Side-chain changes in a minibinder against a Nocardia PucR family transcriptional regulator

The target is a PucR family transcriptional regulator from Nocardia, or possibly one domain of it: MSTIDEHPIAPSDSAINDYLGLALLSDAKINLRVARLFNLPVAETFIVLALSLDCSHTRPTTLSELQCRRIRDFLAMRFARPIPVLLTSGWGTVLIPVTALTTDRLGDFVSDLTAAVDLPVTSVAVESAVQGIPGAARTARELLDVAIRLRKAPRLYRLDDLALEHQLTRPGPGRDQLVSLLAPLDASPDLRRTLFALVNHQFDRRNAARRLHVHPNTIGNRLAQILELTGLPPTSDSQWRLHAAVVARRFVGGVGLPADSTPGAVVFPSE

The starting design is an 81-residue minibinder: MKKLSDKEAIKKAKELLEKFKKAKTFKEKVKYFSELYFFLDYNGFSSFVIFAALGFKPEVLSKEEEKKNKEVIEALKEALK

Folding the sequences together gives this model.
Amino acid sequence: MSTIDEHPIAPSDSAINDYLGLALLSDAKINLRVARLFNLPVAETFIVLALSLDCSHTRPTTLSELQCRRIRDFLAMRFARPIPVLLTSGWGTVLIPVTALTTDRLGDFVSDLTAAVDLPVTSVAVESAVQGIPGAARTARELLDVAIRLRKAPRLYRLDDLALEHQLTRPGPGRDQLVSLLAPLDASPDLRRTLFALVNHQFDRRNAARRLHVHPNTIGNRLAQILELTGLPPTSDSQWRLHAAVVARRFVGGVGLPADSTPGAVVFPSE
Amino acid sequence: MKKLSDKEAIKKAKELLEKFKKAKTFKEKVKYFSELYFFLDYNGFSSFVIFAALGFKPEVLSKEEEKKNKEVIEALKEALK
């Protein structure tokens, strides 16, 4: 049957979206060449939207072929023009011109996307002109990875939503020091679980106690032991240091976005 | 549409690229780019050929694919100058 059809199937808008996504996410020299070739104004502002779908409780960052198709179909239905997109094995990046979607409507757009894919969406938006798209995408990916590793609620994030967590989780001696602060708790699972519950509940002992099914006095006694083992005084400043250490520890131990996705690699569904 | 020899296909690909370059609107750019992309794919060229012509580093190809795609990549690079 397919050999009888002499009219070749024309590439869909989806293929063009994929090409533009790869090209604009490439280094600045290449993305400027592509923008000029397609008559895109180089000063045009894009919303660089990094996204991940919550794929059940086992694989929260993996995009399936079906999910990628649902994202592409949604973009094609929603916009009257090609919308550049790059979907990798672990996450996606969508480049939306602000002339096609104003920034104040981005929250509604993410809600509509969530409904269309019927899965929770975690996303990060960074704005940039064409030349800055690769840098904006790196920032958006870093923030998305932070949100995923820390198991933040699936929603739209911006830099100011995650700036502190982003800063606390950058590779380097600061992060290493924060992670090592909690090492004395490794042999004490109850103390470690208690600290995480306290951080999750902004050091509200009653809520942490309810979460752990213990009396609040037990939480207080465990916090005192945590402070002793970590060498911290019983001050409010120490709670902040413990909070920062938990963020760094969770990030390092968390399952995040796959490391193998680079904007320069072409991943077309050609076969 | 029938498959062309590599030489004929490269000549046609350059013609489609010139139509793309001459197009003035984004809609026309997308149209002619789609024709070029489809034409290359139908004639057995790698989907990465246009990317390679723009300076991307293509993935490893088989020996037959390397020869065929090398010629079209160089032709497209020249036409993109």

The site is largely helical and hydrophobic. One stretch of the target presents Ile16, Tyr19, Leu20 and Leu22, a second presents Ile30, Arg33, Val34, Leu37 and Phe38, and loops add Asn39, Leu40, Arg81 and Pro82. All structures and outcomes here are predictions, with no measured affinities behind them.

Each mutant is made from, and compared with, the best design so far, called the incumbent. Below, residues belong to the binder unless assigned to the target.

1. Phe48→Tyr and Phe56→Gln alter a helix 3 residue that grazes target Val266 and a loop residue that rests on target Leu22, Ala23, Ser26 and Ile30. The pair is predicted to be damaging. Tyr48 reaches target Tyr19 and Leu22, but Gln56 retains only target Ile30. Lost hydrophobic cover may be responsible, though the two effects cannot be separated.

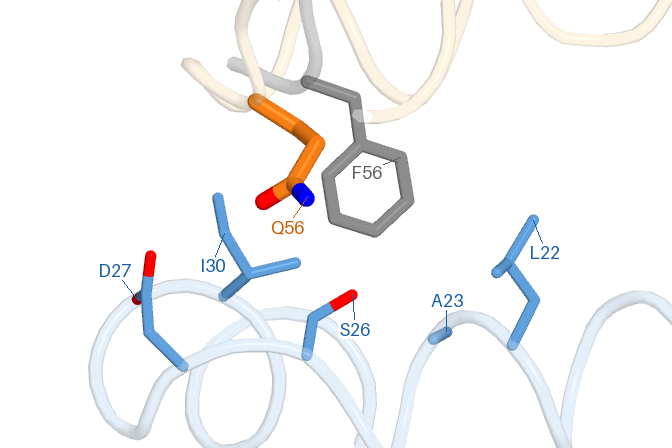
Phe56→Gln, with the old side chain in gray, the new one in orange, and target residues including Leu22, Ala23, Ser26 and Ile30 in blue. The close-ups each come from a single predicted structure, whose polar contacts are dashed; some don't hold up in repeat predictions, and the text doesn't count them.

2. Phe38→Val shortens a helix 2 side chain lying along target Pro8 to Pro11. The change is predicted to be tolerated, and the incumbent stays. Valine has no persistent target contact, which suggests that the ring's contacts contribute little.

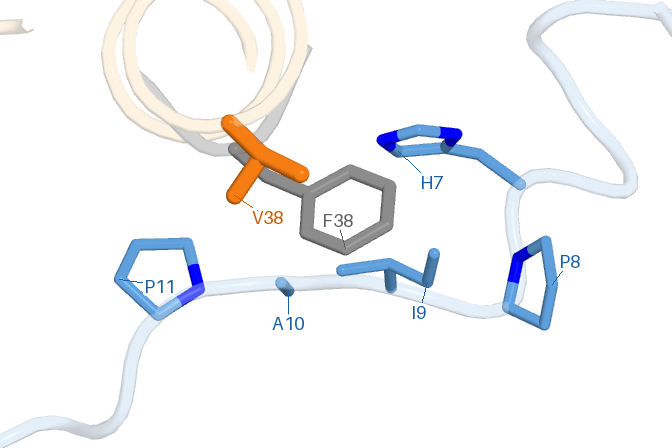
Phe38→Val beside target His7 to Pro11.

3. Ser34→Val replaces a helix 2 residue in faint contact with target Pro11 and Ile16. The mutant underperforms in silico and cannot be placed reliably on the target. Valine branches at its β-carbon, which may suit the helix poorly or crowd the interface.

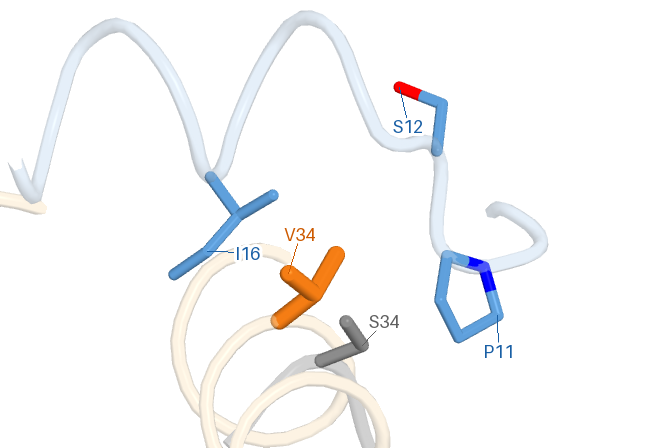
Ser34→Val with target Pro11, Ser12 and Ile16.

4. Phe38→Tyr adds a hydroxyl to the ring beside target Pro8 to Pro11. The predicted effect is neutral, and the change is not retained. Tyrosine keeps target Pro11 and hydrogen-bonds to the backbone of target Ser12, so this position seems to accept quite different contacts.

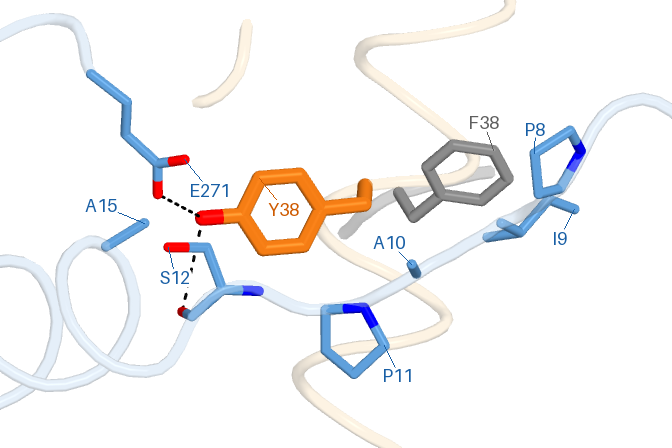
Phe38→Tyr near target Pro8, Pro11 and Ser12.

5. Phe26→Val removes a helix 2 ring seated among target Leu20, Phe38, Leu40 and Pro82. This mutant comes out behind in the prediction, with no dependable binding mode. Valine is probably too short to fill this hydrophobic pocket.

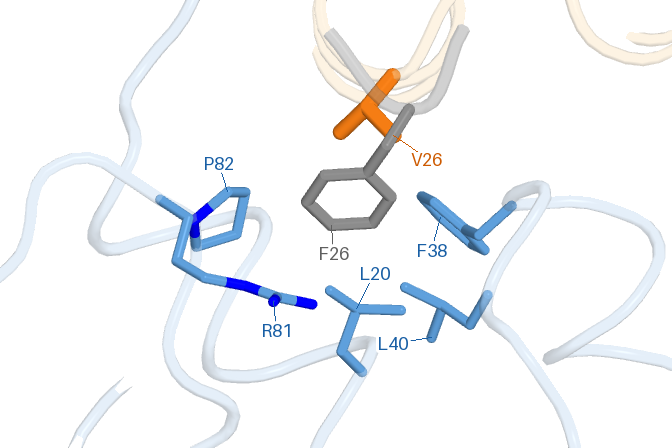
Phe26→Val among target Leu20, Phe38, Leu40 and Pro82.

6. Phe20→Tyr modifies the helix 1 ring that leans on target Leu37 and Phe38. The predicted effect is negative, and the binder's placement becomes uncertain. A plausible cause is that the hydroxyl must shed water without finding a hydrogen-bond partner.

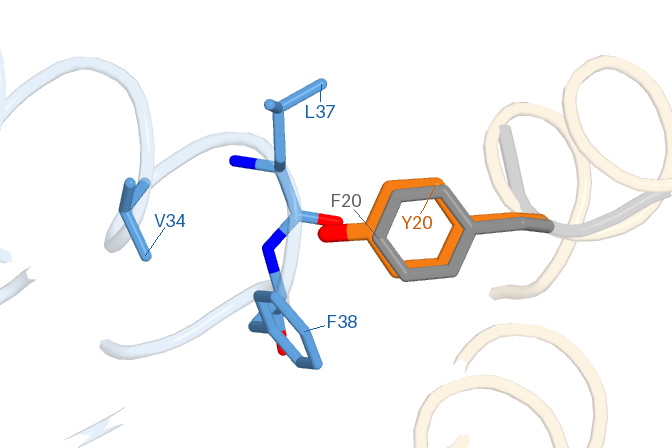
Phe20→Tyr overlaid on the incumbent's pose, with target Val34, Leu37 and Phe38.

7. Ile50→Leu and Phe51→Tyr change neighbours in helix 3, where the isoleucine brushes target Tyr19 and the phenylalanine meets target Tyr19, Leu22 and Phe268. The mutant comes out ahead in the prediction and becomes the incumbent. The binder shifts, and Leu50 settles against target Tyr19 and hydrogen-bonds to it through its own backbone. Tyr51 keeps target Tyr19 and Leu22, while Leu54 also reaches target Tyr19. Closer enclosure of that ring may explain the gain, which cannot be assigned to either change alone.

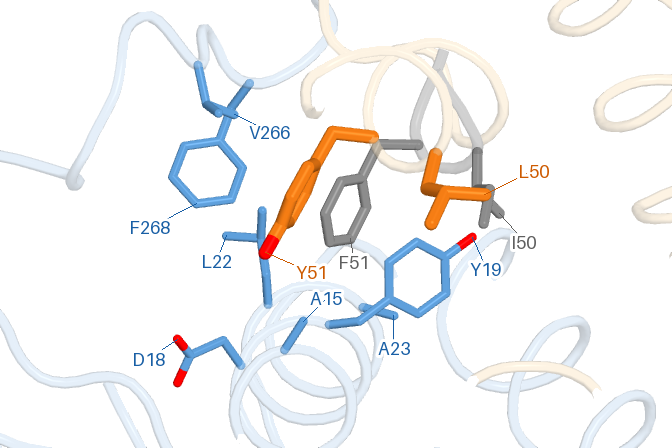
Ile50→Leu and Phe51→Tyr with target Tyr19, Leu22 and Phe268.

8. Phe56→Asp and Glu59→Arg alter the loop, where the ring now touches target Leu22, Ser26 and Val266 and the glutamate touches target Ala265. Together they are predicted to be damaging. In a shifted pose, Asp56 hydrogen-bonds to target Tyr19, Leu50 loses its hold on that residue, and Arg59 only skims target Val266. A charge facing a hydrophobic patch is a likely cost, although the arginine may contribute.

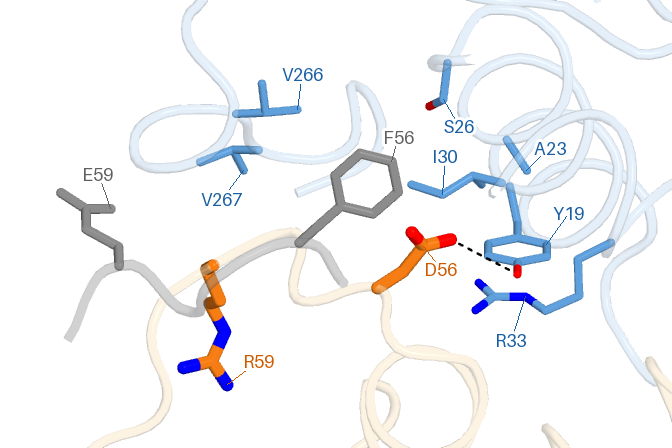
Phe56→Asp and Glu59→Arg near target Tyr19, Ser26, Ile30 and Val266.

9. Phe20→Tyr is now made in the newer incumbent, whose ring still lies on target Leu37 and Phe38. The mutant falls far behind in the prediction, and no trustworthy complex emerges. Results in both backgrounds suggest that this contact needs a wholly nonpolar ring.

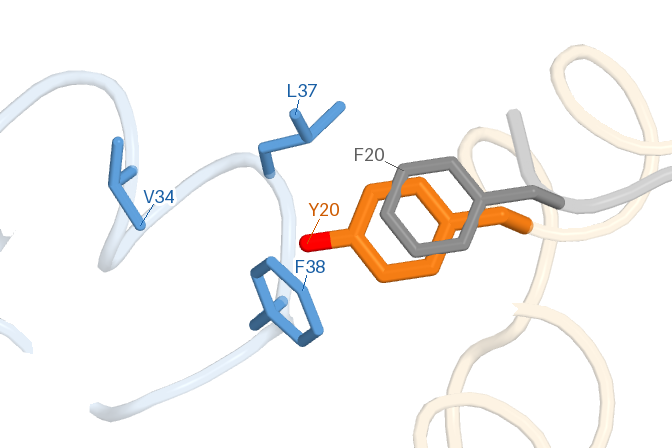
Phe20→Tyr superimposed on the incumbent's pose, beside target Val34, Leu37 and Phe38.

10. Lys29→Met and Phe33→Ala both fall in helix 2. The lysine lies against target Leu37 and Phe38 and hydrogen-bonds to the former's backbone, while the ring bridges target Ile16, Tyr19 and Phe38. The predicted effect is strongly negative, and the binding mode is unresolved. Methionine cannot donate that hydrogen bond and alanine cannot span that surface, so either loss, or both, could matter.

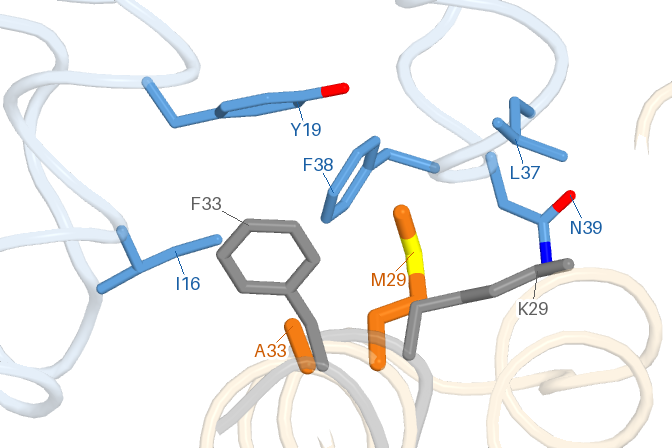
Lys29→Met and Phe33→Ala overlaid on the incumbent's pose, with target Ile16, Tyr19, Leu37 and Phe38.

11. Phe33→Ile alone replaces the ring between target Ile16, Tyr19 and Phe38. In silico, it underperforms the incumbent. Isoleucine keeps target Ile16 and Phe38, but the binder moves, and both this position and Leu50 lose target Tyr19. Hydrophobicity without the ring's reach appears insufficient.

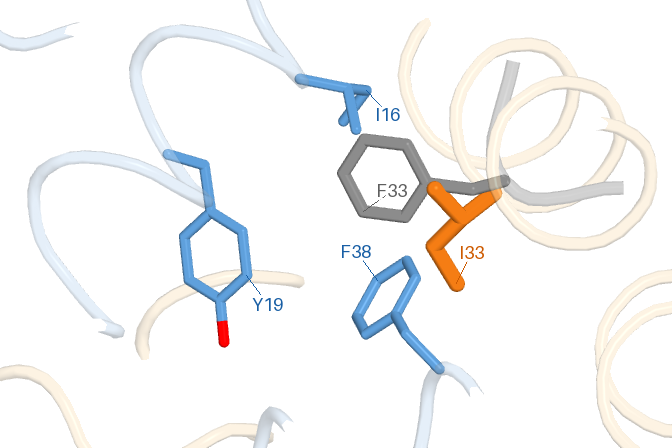
Phe33→Ile with target Ile16, Tyr19 and Phe38.

12. Ser34→Glu lengthens a side chain that now scarcely reaches target Ser12. The change is predicted to be advantageous and is carried forward. The pose adjusts, and Glu34 rests against target Ile16. Glutamate favors helices and has no β-branch, so the benefit may come from helix stability and the packing of its methylene groups.

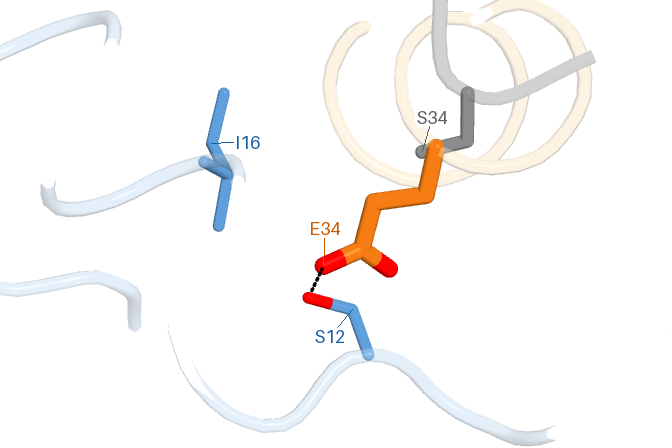
Ser34→Glu beside target Ser12 and Ile16.

13. Phe39→Ile and Phe48→Ile remove two rings, the first without lasting target contact and the second now against target Phe268 and Pro269. The mutant draws level in the prediction, leaving the incumbent in place. Ile39 likewise stays clear of the target and Ile48 keeps target Phe268, so neither ring appears essential.

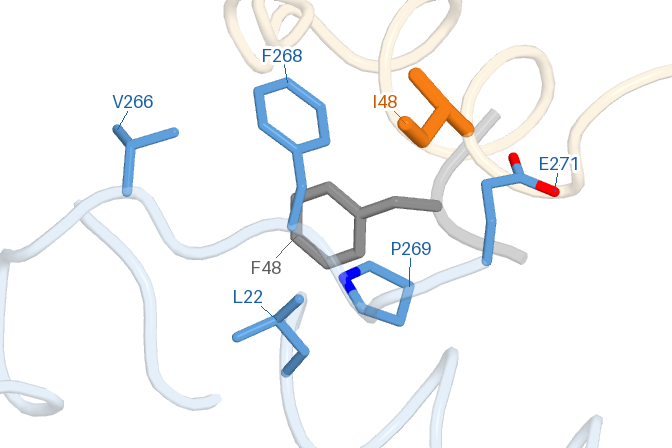
Phe48→Ile near target Val266, Phe268 and Pro269.

14. Phe56→Met changes the loop residue now touching target Leu22, Ser26, Ile30, Val266 and Phe268. The mutant outperforms the incumbent in silico and replaces it. Methionine keeps only target Leu22 and Ile30, so the contacts alone do not explain the gain. A flexible nonpolar chain may simply fit between them more comfortably.

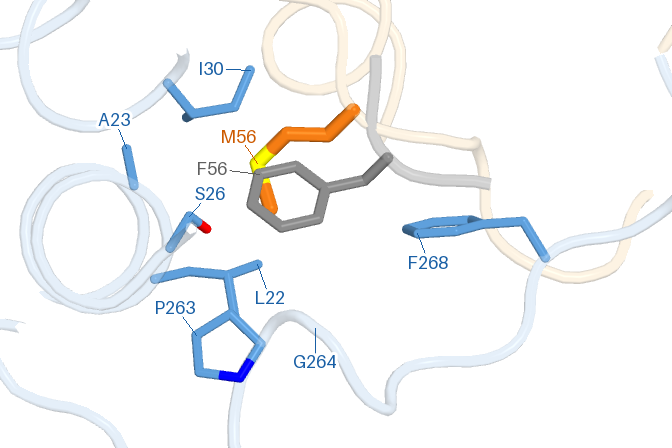
Phe56→Met with target Leu22, Ser26, Ile30 and Phe268.

15. Val30→Leu enlarges a helix 2 residue set against target Ile16 and Pro82. Its predicted effect is negative. Leucine adds target Phe38, but the binder shifts: Lys24 loses its backbone hydrogen bond to target Asn39, Phe26 leaves target Leu20, and Glu34 approaches the like-charged target Asp13. The extra bulk probably pushes neighbouring contacts out of place.

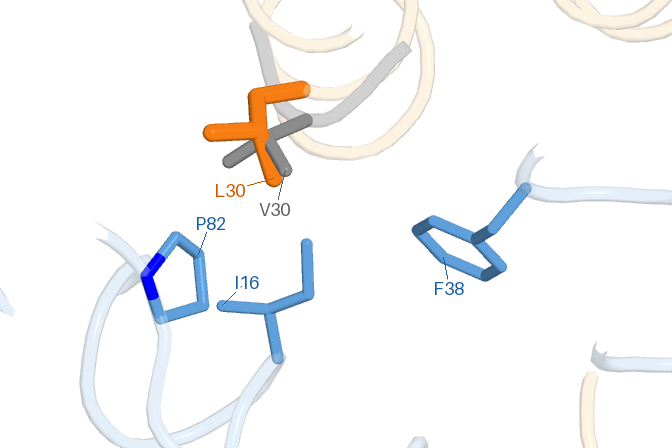
Val30→Leu among target Ile16, Phe38 and Pro82.

16. Phe26→Val is combined with Leu61→Glu. The ring sits among target Leu20, Phe38, Leu40, Arg81 and Pro82, whereas the loop leucine has no stable target contact. The combination is predicted to be severely damaging and yields no reliable pose. Underfilling the pocket is a likely cause, as in mutant 5, though the glutamate may add to the cost.

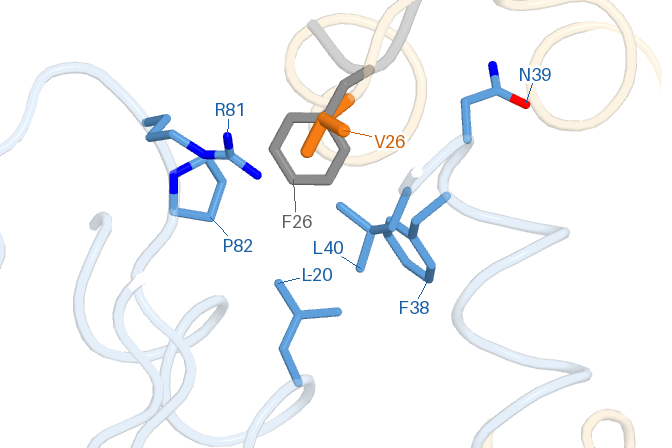
Phe26→Val with target Leu20, Phe38, Leu40, Arg81 and Pro82.

17. Met1→Gln and Glu34→Ile replace the first residue, which makes no consistent target contact, and the glutamate resting on target Ile16. The mutant comes out far behind in the prediction. Ile34 touches target Pro11 and Ile16, but the pose changes, separating Tyr37 from target Ala15 and Leu50 from target Tyr19. The parallel with Ser34→Val points to β-branching, although the two changes here are not tested separately.

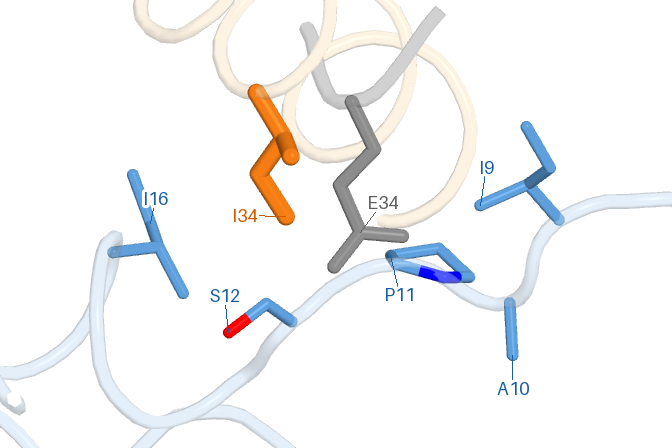
Glu34→Ile near target Pro11, Ser12 and Ile16.

The best design overall is mutant 14, which carries Ser34→Glu, Ile50→Leu, Phe51→Tyr and Phe56→Met. It far outperforms the starting design in silico, and its interface is predicted with confidence.

Its sequence is: MKKLSDKEAIKKAKELLEKFKKAKTFKEKVKYFEELYFFLDYNGFSSFVLYAALGMKPEVLSKEEEKKNKEVIEALKEALK

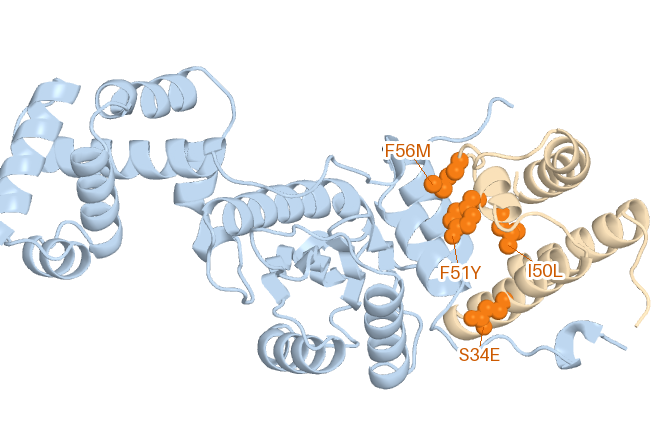
The whole final complex, with the target in pale blue, the binder in pale orange and the side chains that differ from the start as orange spheres.

Against this target, the predictions favor a hydrophobic face built on phenylalanines: Phe20 on target Leu37 and Phe38, Phe26 in the pocket around target Leu40 and Pro82, and Phe33 across target Ile16, Tyr19 and Phe38. Beside them, a compact valine is preferred at position 30 and glutamate at 34. Leu50 and Tyr51, favored as a pair, join Leu54 around target Tyr19, and a flexible, nonpolar Met56 covers target Leu22 and Ile30. Modelled hydrogen bonds also link Lys29 to the backbone of target Leu37, and the backbones of Lys24 and Leu54 to target Asn39 and Arg33, respectively. Binder position 38 allows some latitude, as do 39 and 48 when both become isoleucine.

The predictions disfavor a hydroxyl on the ring at 20, smaller side chains at 26 or 33, extra bulk at 30, β-branching at 34 and, on the evidence of paired changes, a polar or charged residue at 56. They also weigh against added contacts that come at the price of dislodging the binder from target Tyr19 or Asn39.